Fitting a nanobody to the hSac2 domain of human SAC2

A protein surface that combines helix, strand and loop poses a mixed chemical problem. Polar groups that give up water need new hydrogen-bond partners, nonpolar side chains need cover, and charges need compatible neighbors. The site considered here, on the hSac2 domain of human phosphatidylinositide phosphatase SAC2, asks all of this of a nanobody.

The target sequence is: RSHQELISQLLQSYMKLLLPDDEKFHGGWALIDCDPSLIDATHRDVDVLLLLSNSAYYVAYYDDEVDKVNQYQRLSLENLEKIEIGPEPTLFGKPKFSCMRLHYRYKEASGYFHTLRAVMRNPEEDGKDTLQCIAEMLQITKQAMGSDLPIIEKKLERKSSKPHEDII

The starting nanobody is: EVQLVESGGGLVQPGGSLRLSCAASGFTLRNFETSWVRQAPGKGLEWIGRIGSDGSTRYNPSLKSLVTISRDNSKNTLYLQMNSLRAEDTATYYCATAIRLDDTWFYFGYWGQGTTVTVSS

Here is the predicted structure of the unmutated complex.
């Protein structure tokens, strides 16, 4: 069983589990969620499934300990503000890969985002082409809802997303 | 605390029937959508079906004629009835419910430890 077949099975399973009946599946991808670390902080990459419907996208976090998604975000495309694609932020050395940063509003405020990179089979590839295709699919889907979605090519800033602080 | 516990698995002969249970505690099951999912040894997850808060059901088309999902709200328990069982139905069966943490974040419920069904002569 190939690695690609396993990923396809996971995507099919989770699109059926996560998408409500009134949403139509448009695409899915296995990606990696990563944040740049401060000099003294431990950096942690987490496997994710990105799922796209006609009205929302999903970032589902895969937990290797239990071989399942334990938590996920559903984000309306209405709240997706912009997409940035470019070299990963680095503190030292040259960037190894491109990242896609999905900026979204939460409770009417900006400053929230995911920073995602492609899973690369070839160490010479930086993943930009894959990310550009995903961004264009998100853009086309949001445009079908009547709104534009900017895709901006730039070196990504070294910063962290705002935390969600409504814990009760 | 939120908990889902599957039960009712076991050894069954081909052609037989079995009803699995999923008991919920710490939340009211009927307020959420809950799915049955299975995993055969060495295979990926396979979605069986779900029941919505309004009682509506949706099934994996390949399994639709073999399974029925129901809910007993007084016992806070979900059921999966399986008929005409075949060797390929051997799997660990789970129930799962997504629980909203905030407007965008969902904890994908609780996956119990599952209940194992073995179909063998």

Residues are numbered sequentially along each chain, without an antibody numbering scheme. All structures are computational predictions, and every effect is calculated from the modelled interface rather than measured. Each design edits the parent sequence, meaning the best nanobody so far.

Gly52→Tyr/Arg58→Ser/Ala98→Leu is predicted to strengthen binding. In CDR2, a salt bridge from Arg58 to target Asp21 gives way to a serine hydrogen bond, and Tyr52 just reaches the same aspartate. In CDR3, Leu98 rests against target Tyr72, as alanine did. No single edit can take the credit, and all three enter the parent sequence.

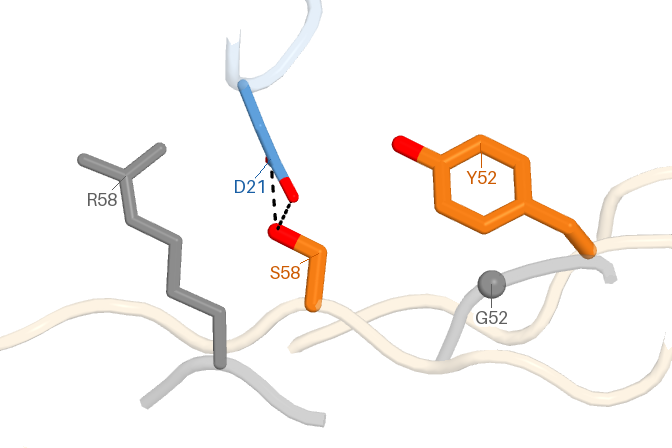
Arg58→Ser and Gly52→Tyr beside target Asp21, with old side chains gray, new ones orange and target residues blue. The close-ups each come from a single predicted structure, whose polar contacts are dashed; the discussion ignores those that don't recur across predictions.

Thr104→Gly/Trp105→Gly/Phe106→Lys is predicted to weaken binding. CDR3 loses the broad packing of Trp105, and position 106 leaves its backbone pairing with target Tyr72 to lie against Gln73, His164 and Ile167. A new backbone bond from Gly105 to target Arg74 apparently does not compensate.

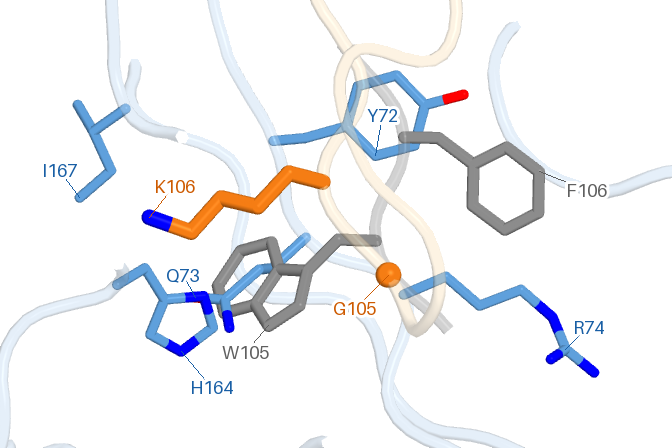
Trp105→Gly and Phe106→Lys near target Tyr72, Arg74 and His164, with the old binder overlaid on the new pose.

Leu101→Glu/Thr104→Glu/Trp105→Gly greatly weakens predicted binding. Glu104 forms a salt bridge with target Arg74, while Glu101 finds no steady partner. The pose shifts, and the loss of both the tryptophan packing and the backbone bond from Phe106 to target Tyr72 probably outweighs the new charge pair.

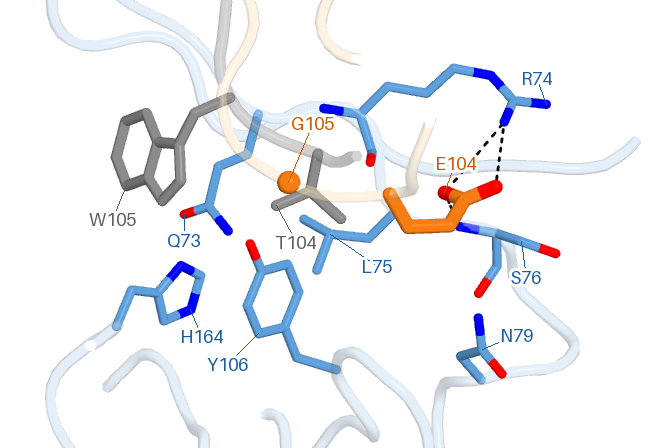
Thr104→Glu and Trp105→Gly near target Gln73, Arg74 and Ser76.

Ser58→Asn/Leu98→Ala/Trp105→Gly is also predicted to weaken binding greatly. The parent's Trp105 lies against target Tyr61, Gln71, Tyr72, Gln73 and His164, so its removal may cost an anchor. The new design cannot be placed reliably, however, and its contacts are unknown.

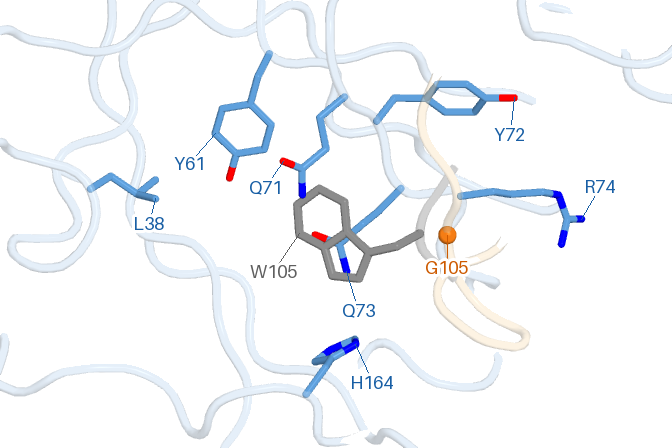
Trp105→Gly with target Tyr61, Gln73 and His164.

With Ser58→Asn/Arg100→Tyr/Thr104→Ile, binding is predicted to weaken. Asn58 still bonds to target Asp21, and position 100 remains unengaged. Ile104 keeps the backbone pairing with target Arg74 but lacks threonine's hydroxyl and loses the bond to Gln73. That may contribute, as may the lost bond from binder Asp102 to target His164.

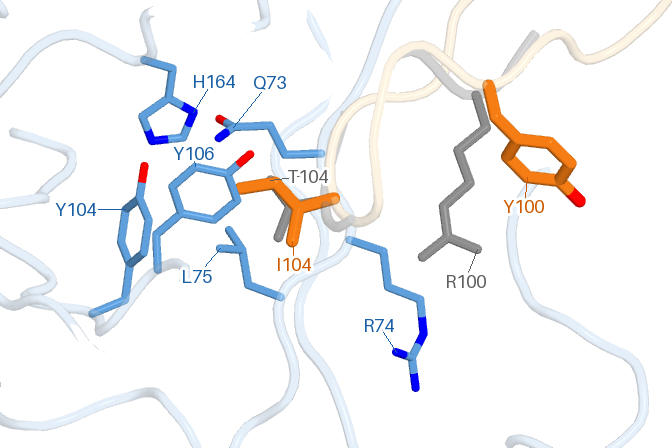
Thr104→Ile and Arg100→Tyr with target Gln73, Arg74 and Tyr106.

Phe106→Lys/Phe108→Lys/Gly109→Val is predicted to strengthen binding greatly. The pose shifts, and backbone pairing with target Tyr72 passes from binder position 106 to Tyr107, while pairing with target Asn70 passes from 108 to Val109. The lysines lie near target Gln71. Valine's branched side chain favors strand geometry and here meets target Asn70 and Tyr72, so it plausibly supports this new register. The three edits are carried forward together.

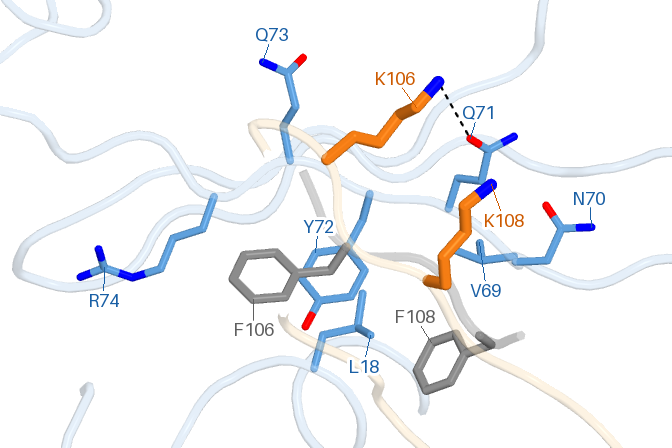
Phe106→Lys and Phe108→Lys along target Asn70, Gln71, Tyr72 and Gln73.

Tyr52→Val/Asp103→Trp/Tyr107→Trp leaves predicted binding about the same. Trp107 preserves both the backbone bond and the packing with target Tyr72, suggesting that either aromatic ring serves. Val52 loses the bond to target Asp21, while the backbone of Trp103 gains one to target Tyr106. The parent sequence stays.

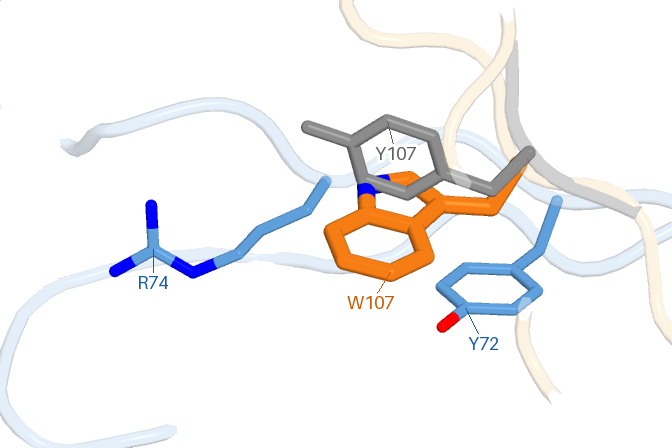
Tyr107→Trp beside target Tyr72 and Arg74.

Tyr52→Gly/Lys106→Phe/Val109→Ala is predicted to weaken binding slightly. Ala109 keeps the backbone bond to target Asn70 but no longer reaches Tyr72, and binder positions 52 and 58 lose their bonds to target Asp21. Wider packing by Phe106, extending to target His164 and Ile167, may offset part of the cost.

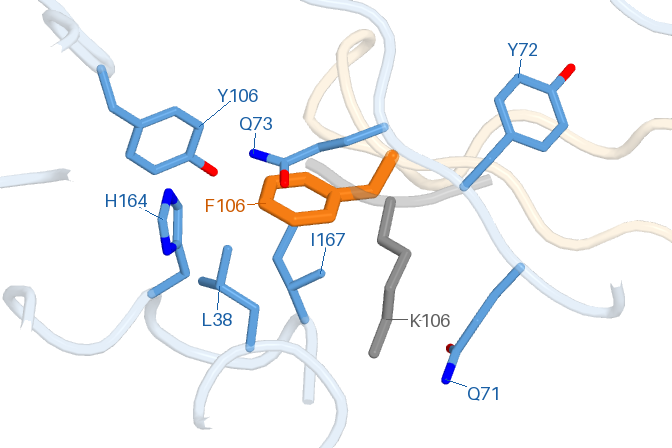
Lys106→Phe among target Gln73, Tyr106, His164 and Ile167.

Ala96→Tyr/Lys106→Thr/Lys108→Leu weakens modelled binding. Tyr96 gains packing and a hydrogen bond at target Leu17, while Thr106 and Leu108 lie against target Gln71. Binder Arg50, however, loses its bond to the Leu17 backbone and its salt bridge to target Asp21, so the new contacts may displace more useful ones.

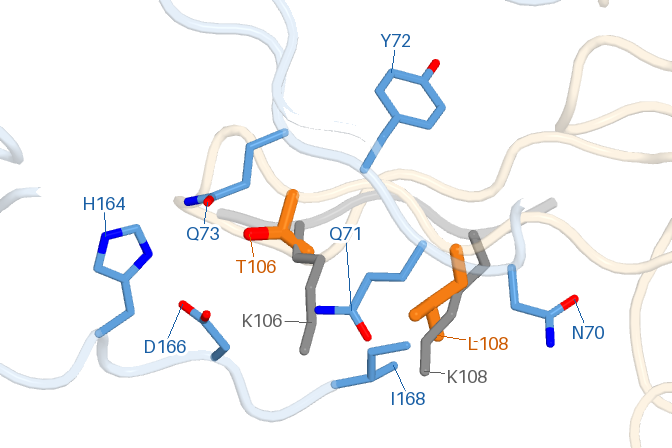
Lys106→Thr and Lys108→Leu near target Asn70, Gln71 and Gln73.

For Arg100→Pro/Trp105→Gly/Lys108→Pro, the prediction is weaker binding. Gly105 only grazes the surface that tryptophan covered, and the prolines make light contact, like their predecessors. Proline restricts the backbone, which might alter how the nanobody sits: farther away, binder Arg50 and Ser58 lose their links to target Asp21.

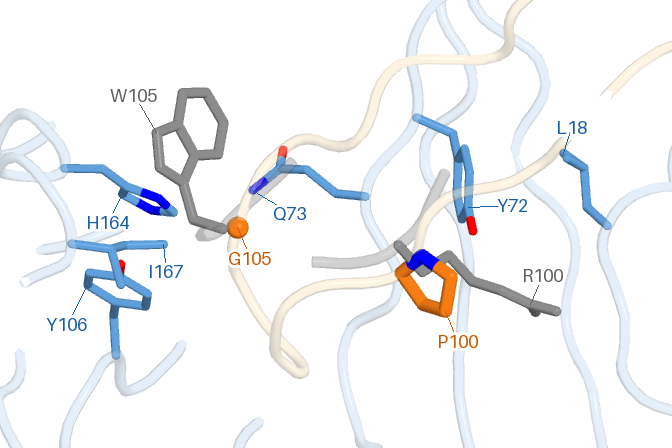
Trp105→Gly and Arg100→Pro near target Tyr72, Gln73 and His164.

Tyr52→Asn/Tyr107→Gln/Val109→Tyr is predicted to weaken binding greatly. Backbone pairing with target Asn70 and Tyr72 survives, and Tyr109 adds contacts with target Leu17 and Leu18. Yet Asn52 misses target Asp21, and binder Trp111 leaves target Tyr14. Crowding at 109 or the missing ring at 107 may matter, but the contacts do not fully explain so large a loss.

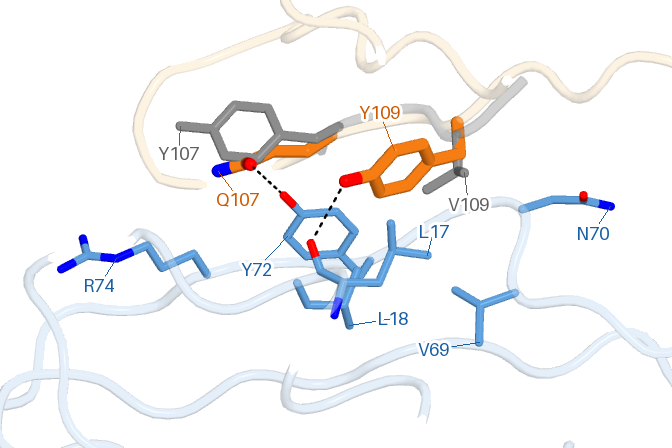
Val109→Tyr and Tyr107→Gln near target Leu17, Leu18, Asn70 and Tyr72.

Trp105→Leu/Lys106→Phe/Val109→His is expected to weaken binding. Leu105 pairs with the backbone of target Arg74, and Phe106 reaches target His164 and Ile167. His109 trades packing on target Asn70 and Tyr72 for Leu17, binder Trp111 again leaves target Tyr14, and the Arg50 salt bridge disappears. This too suggests that a ring fits poorly at 109.

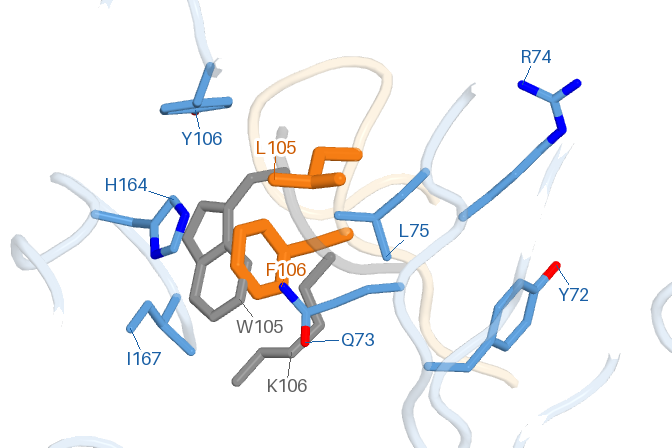
Trp105→Leu and Lys106→Phe near target Arg74, Leu75 and His164.

Thr34→Ser/Thr104→Gly/Trp105→Gly is predicted to strengthen binding. Tryptophan packing gives way to backbone hydrogen bonds, from Gly104 to target Gln73 and from Gly105 to target Arg74. Binder Asp102 gains a bond to target His164, and Asp103 a salt bridge to target Lys107. Position 34, in CDR1, makes no steady contact before or after. The same glycines appeared in a design that fared worse before the register moved, so their flexibility may help only in a suitable setting. This design becomes the parent sequence.

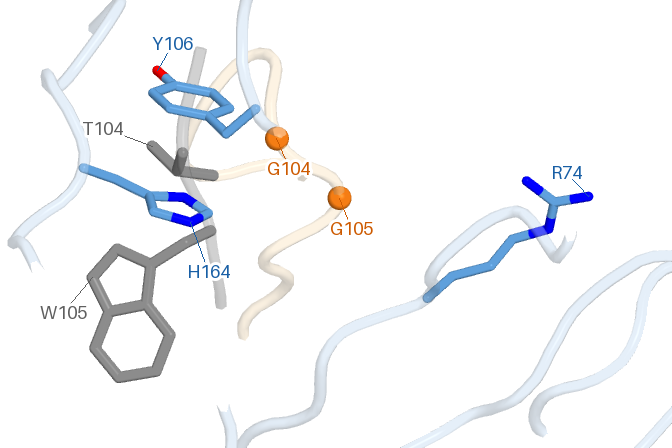
Trp105→Gly and Thr104→Gly near target Arg74, Tyr106 and His164, with the old binder overlaid on the new pose.

Arg30→Ser/Arg100→Pro/Lys106→Arg makes little difference to predicted binding and is not kept. Arg106 retains lysine's packing against target Gln73 and His164 and adds a salt bridge to Asp166, perhaps only repaying the cost of shedding water. Positions 30 and 100 have little or no target contact in either form.

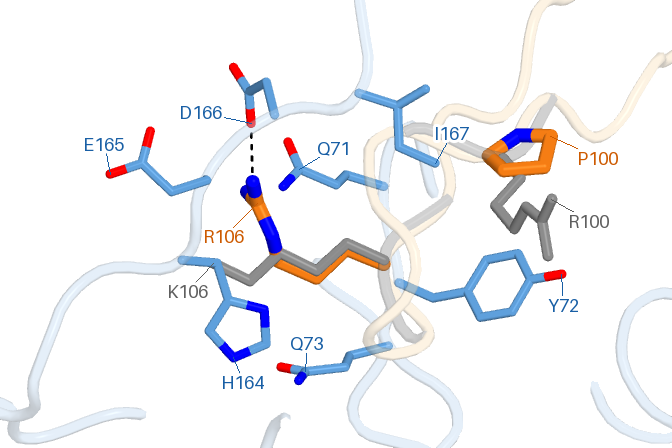
Lys106→Arg and Arg100→Pro near target Gln73, His164, Asp166 and Ile167.

After Asp102→Tyr/Asp103→Val/Lys108→Asn, predicted binding is essentially unchanged. The aspartates' polar links to target His164, Tyr106 and Lys107 vanish, while Val103 settles against target His164 and Asp166, and Asn108 bonds to target Gln71. Gains and losses seem to balance, and the parent sequence stands.

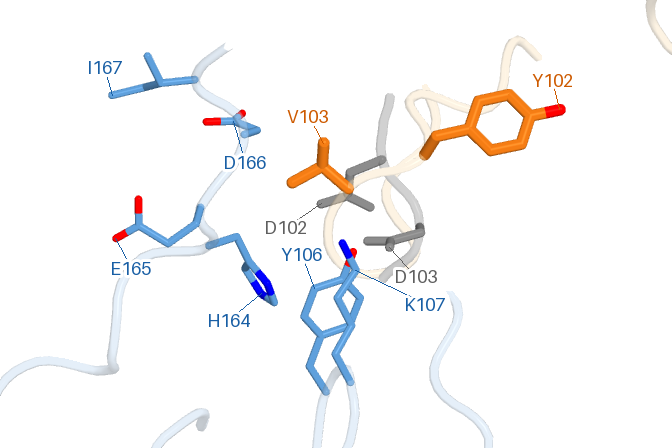
Asp103→Val and Asp102→Tyr near target Tyr106, Lys107 and His164.

Leu29→Ile/Gly104→Glu/Lys106→Arg is predicted to be roughly neutral and is set aside. Position 29 has no steady contact, and Glu104 exchanges a backbone bond to target Gln73 for packing against Tyr106. Arg106 again pairs with target Asp166, but binder Asp102 now sits near that like charge, possibly cancelling any benefit.

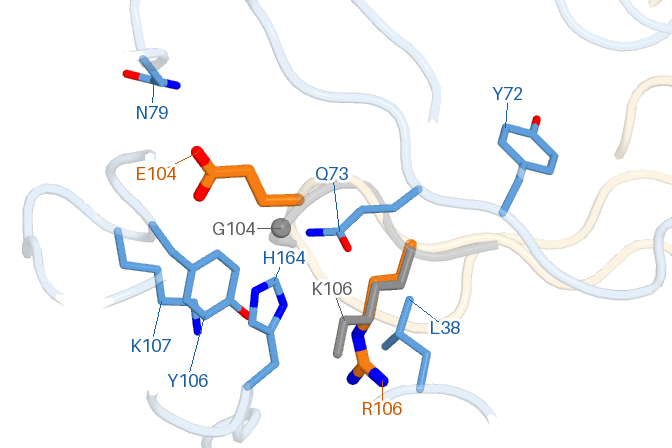
Lys106→Arg and Gly104→Glu near target Gln73, Tyr106 and His164.

Arg30→Ser/Arg100→Pro/Lys106→Tyr leaves expected binding about level. The new tyrosine hydrogen-bonds to target Gln73 and extends its packing to Gln71 and Ile167, while binder Asp103 loses its salt bridge. Neither Ser30 nor Pro100 engages the target, and the parent sequence is retained.

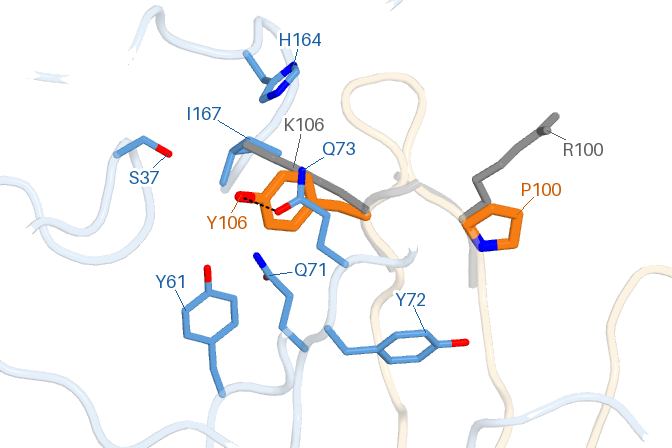
Lys106→Tyr and Arg100→Pro with target Gln71, Gln73, His164 and Ile167.

The best design overall carries Thr34→Ser/Gly52→Tyr/Arg58→Ser/Ala98→Leu/Thr104→Gly/Trp105→Gly/Phe106→Lys/Phe108→Lys/Gly109→Val. It is predicted to bind far more strongly than the starting nanobody, through a confidently modelled interface.

Its sequence is: EVQLVESGGGLVQPGGSLRLSCAASGFTLRNFESSWVRQAPGKGLEWIGRIYSDGSTSYNPSLKSLVTISRDNSKNTLYLQMNSLRAEDTATYYCATLIRLDDGGKYKVYWGQGTTVTVSS

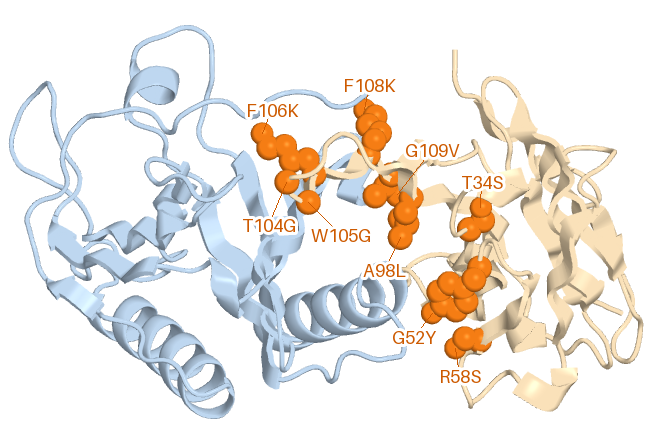
The final complex, with the target pale blue, the binder pale orange and side chains that differ from the start as orange spheres.

The predictions favor a binder whose CDR3 backbone pairs with the target strand from Asn70 to Arg74. They suggest a compact, branched side chain at binder position 109 and an aromatic one at 107, both against target Tyr72. With that register in place, glycines suit 104 and 105 together. Around this core, binder Arg50, Tyr52 and Ser58 offer positive charge and hydrogen-bond donors to target Asp21, while the nonpolar framework residues Leu45, Trp47 and Trp111 cover the target helix around Tyr14 and Leu17.

Binder positions 102, 103 and 106 appear more tolerant, with lysine, arginine and tyrosine all accommodated at 106. Because the edits came in groups, the cautions are also inferences. The predictions disfavor bulky rings at 109, removal of Trp105 in the original register, and new contacts gained at the expense of the salt bridge between binder Arg50 and target Asp21.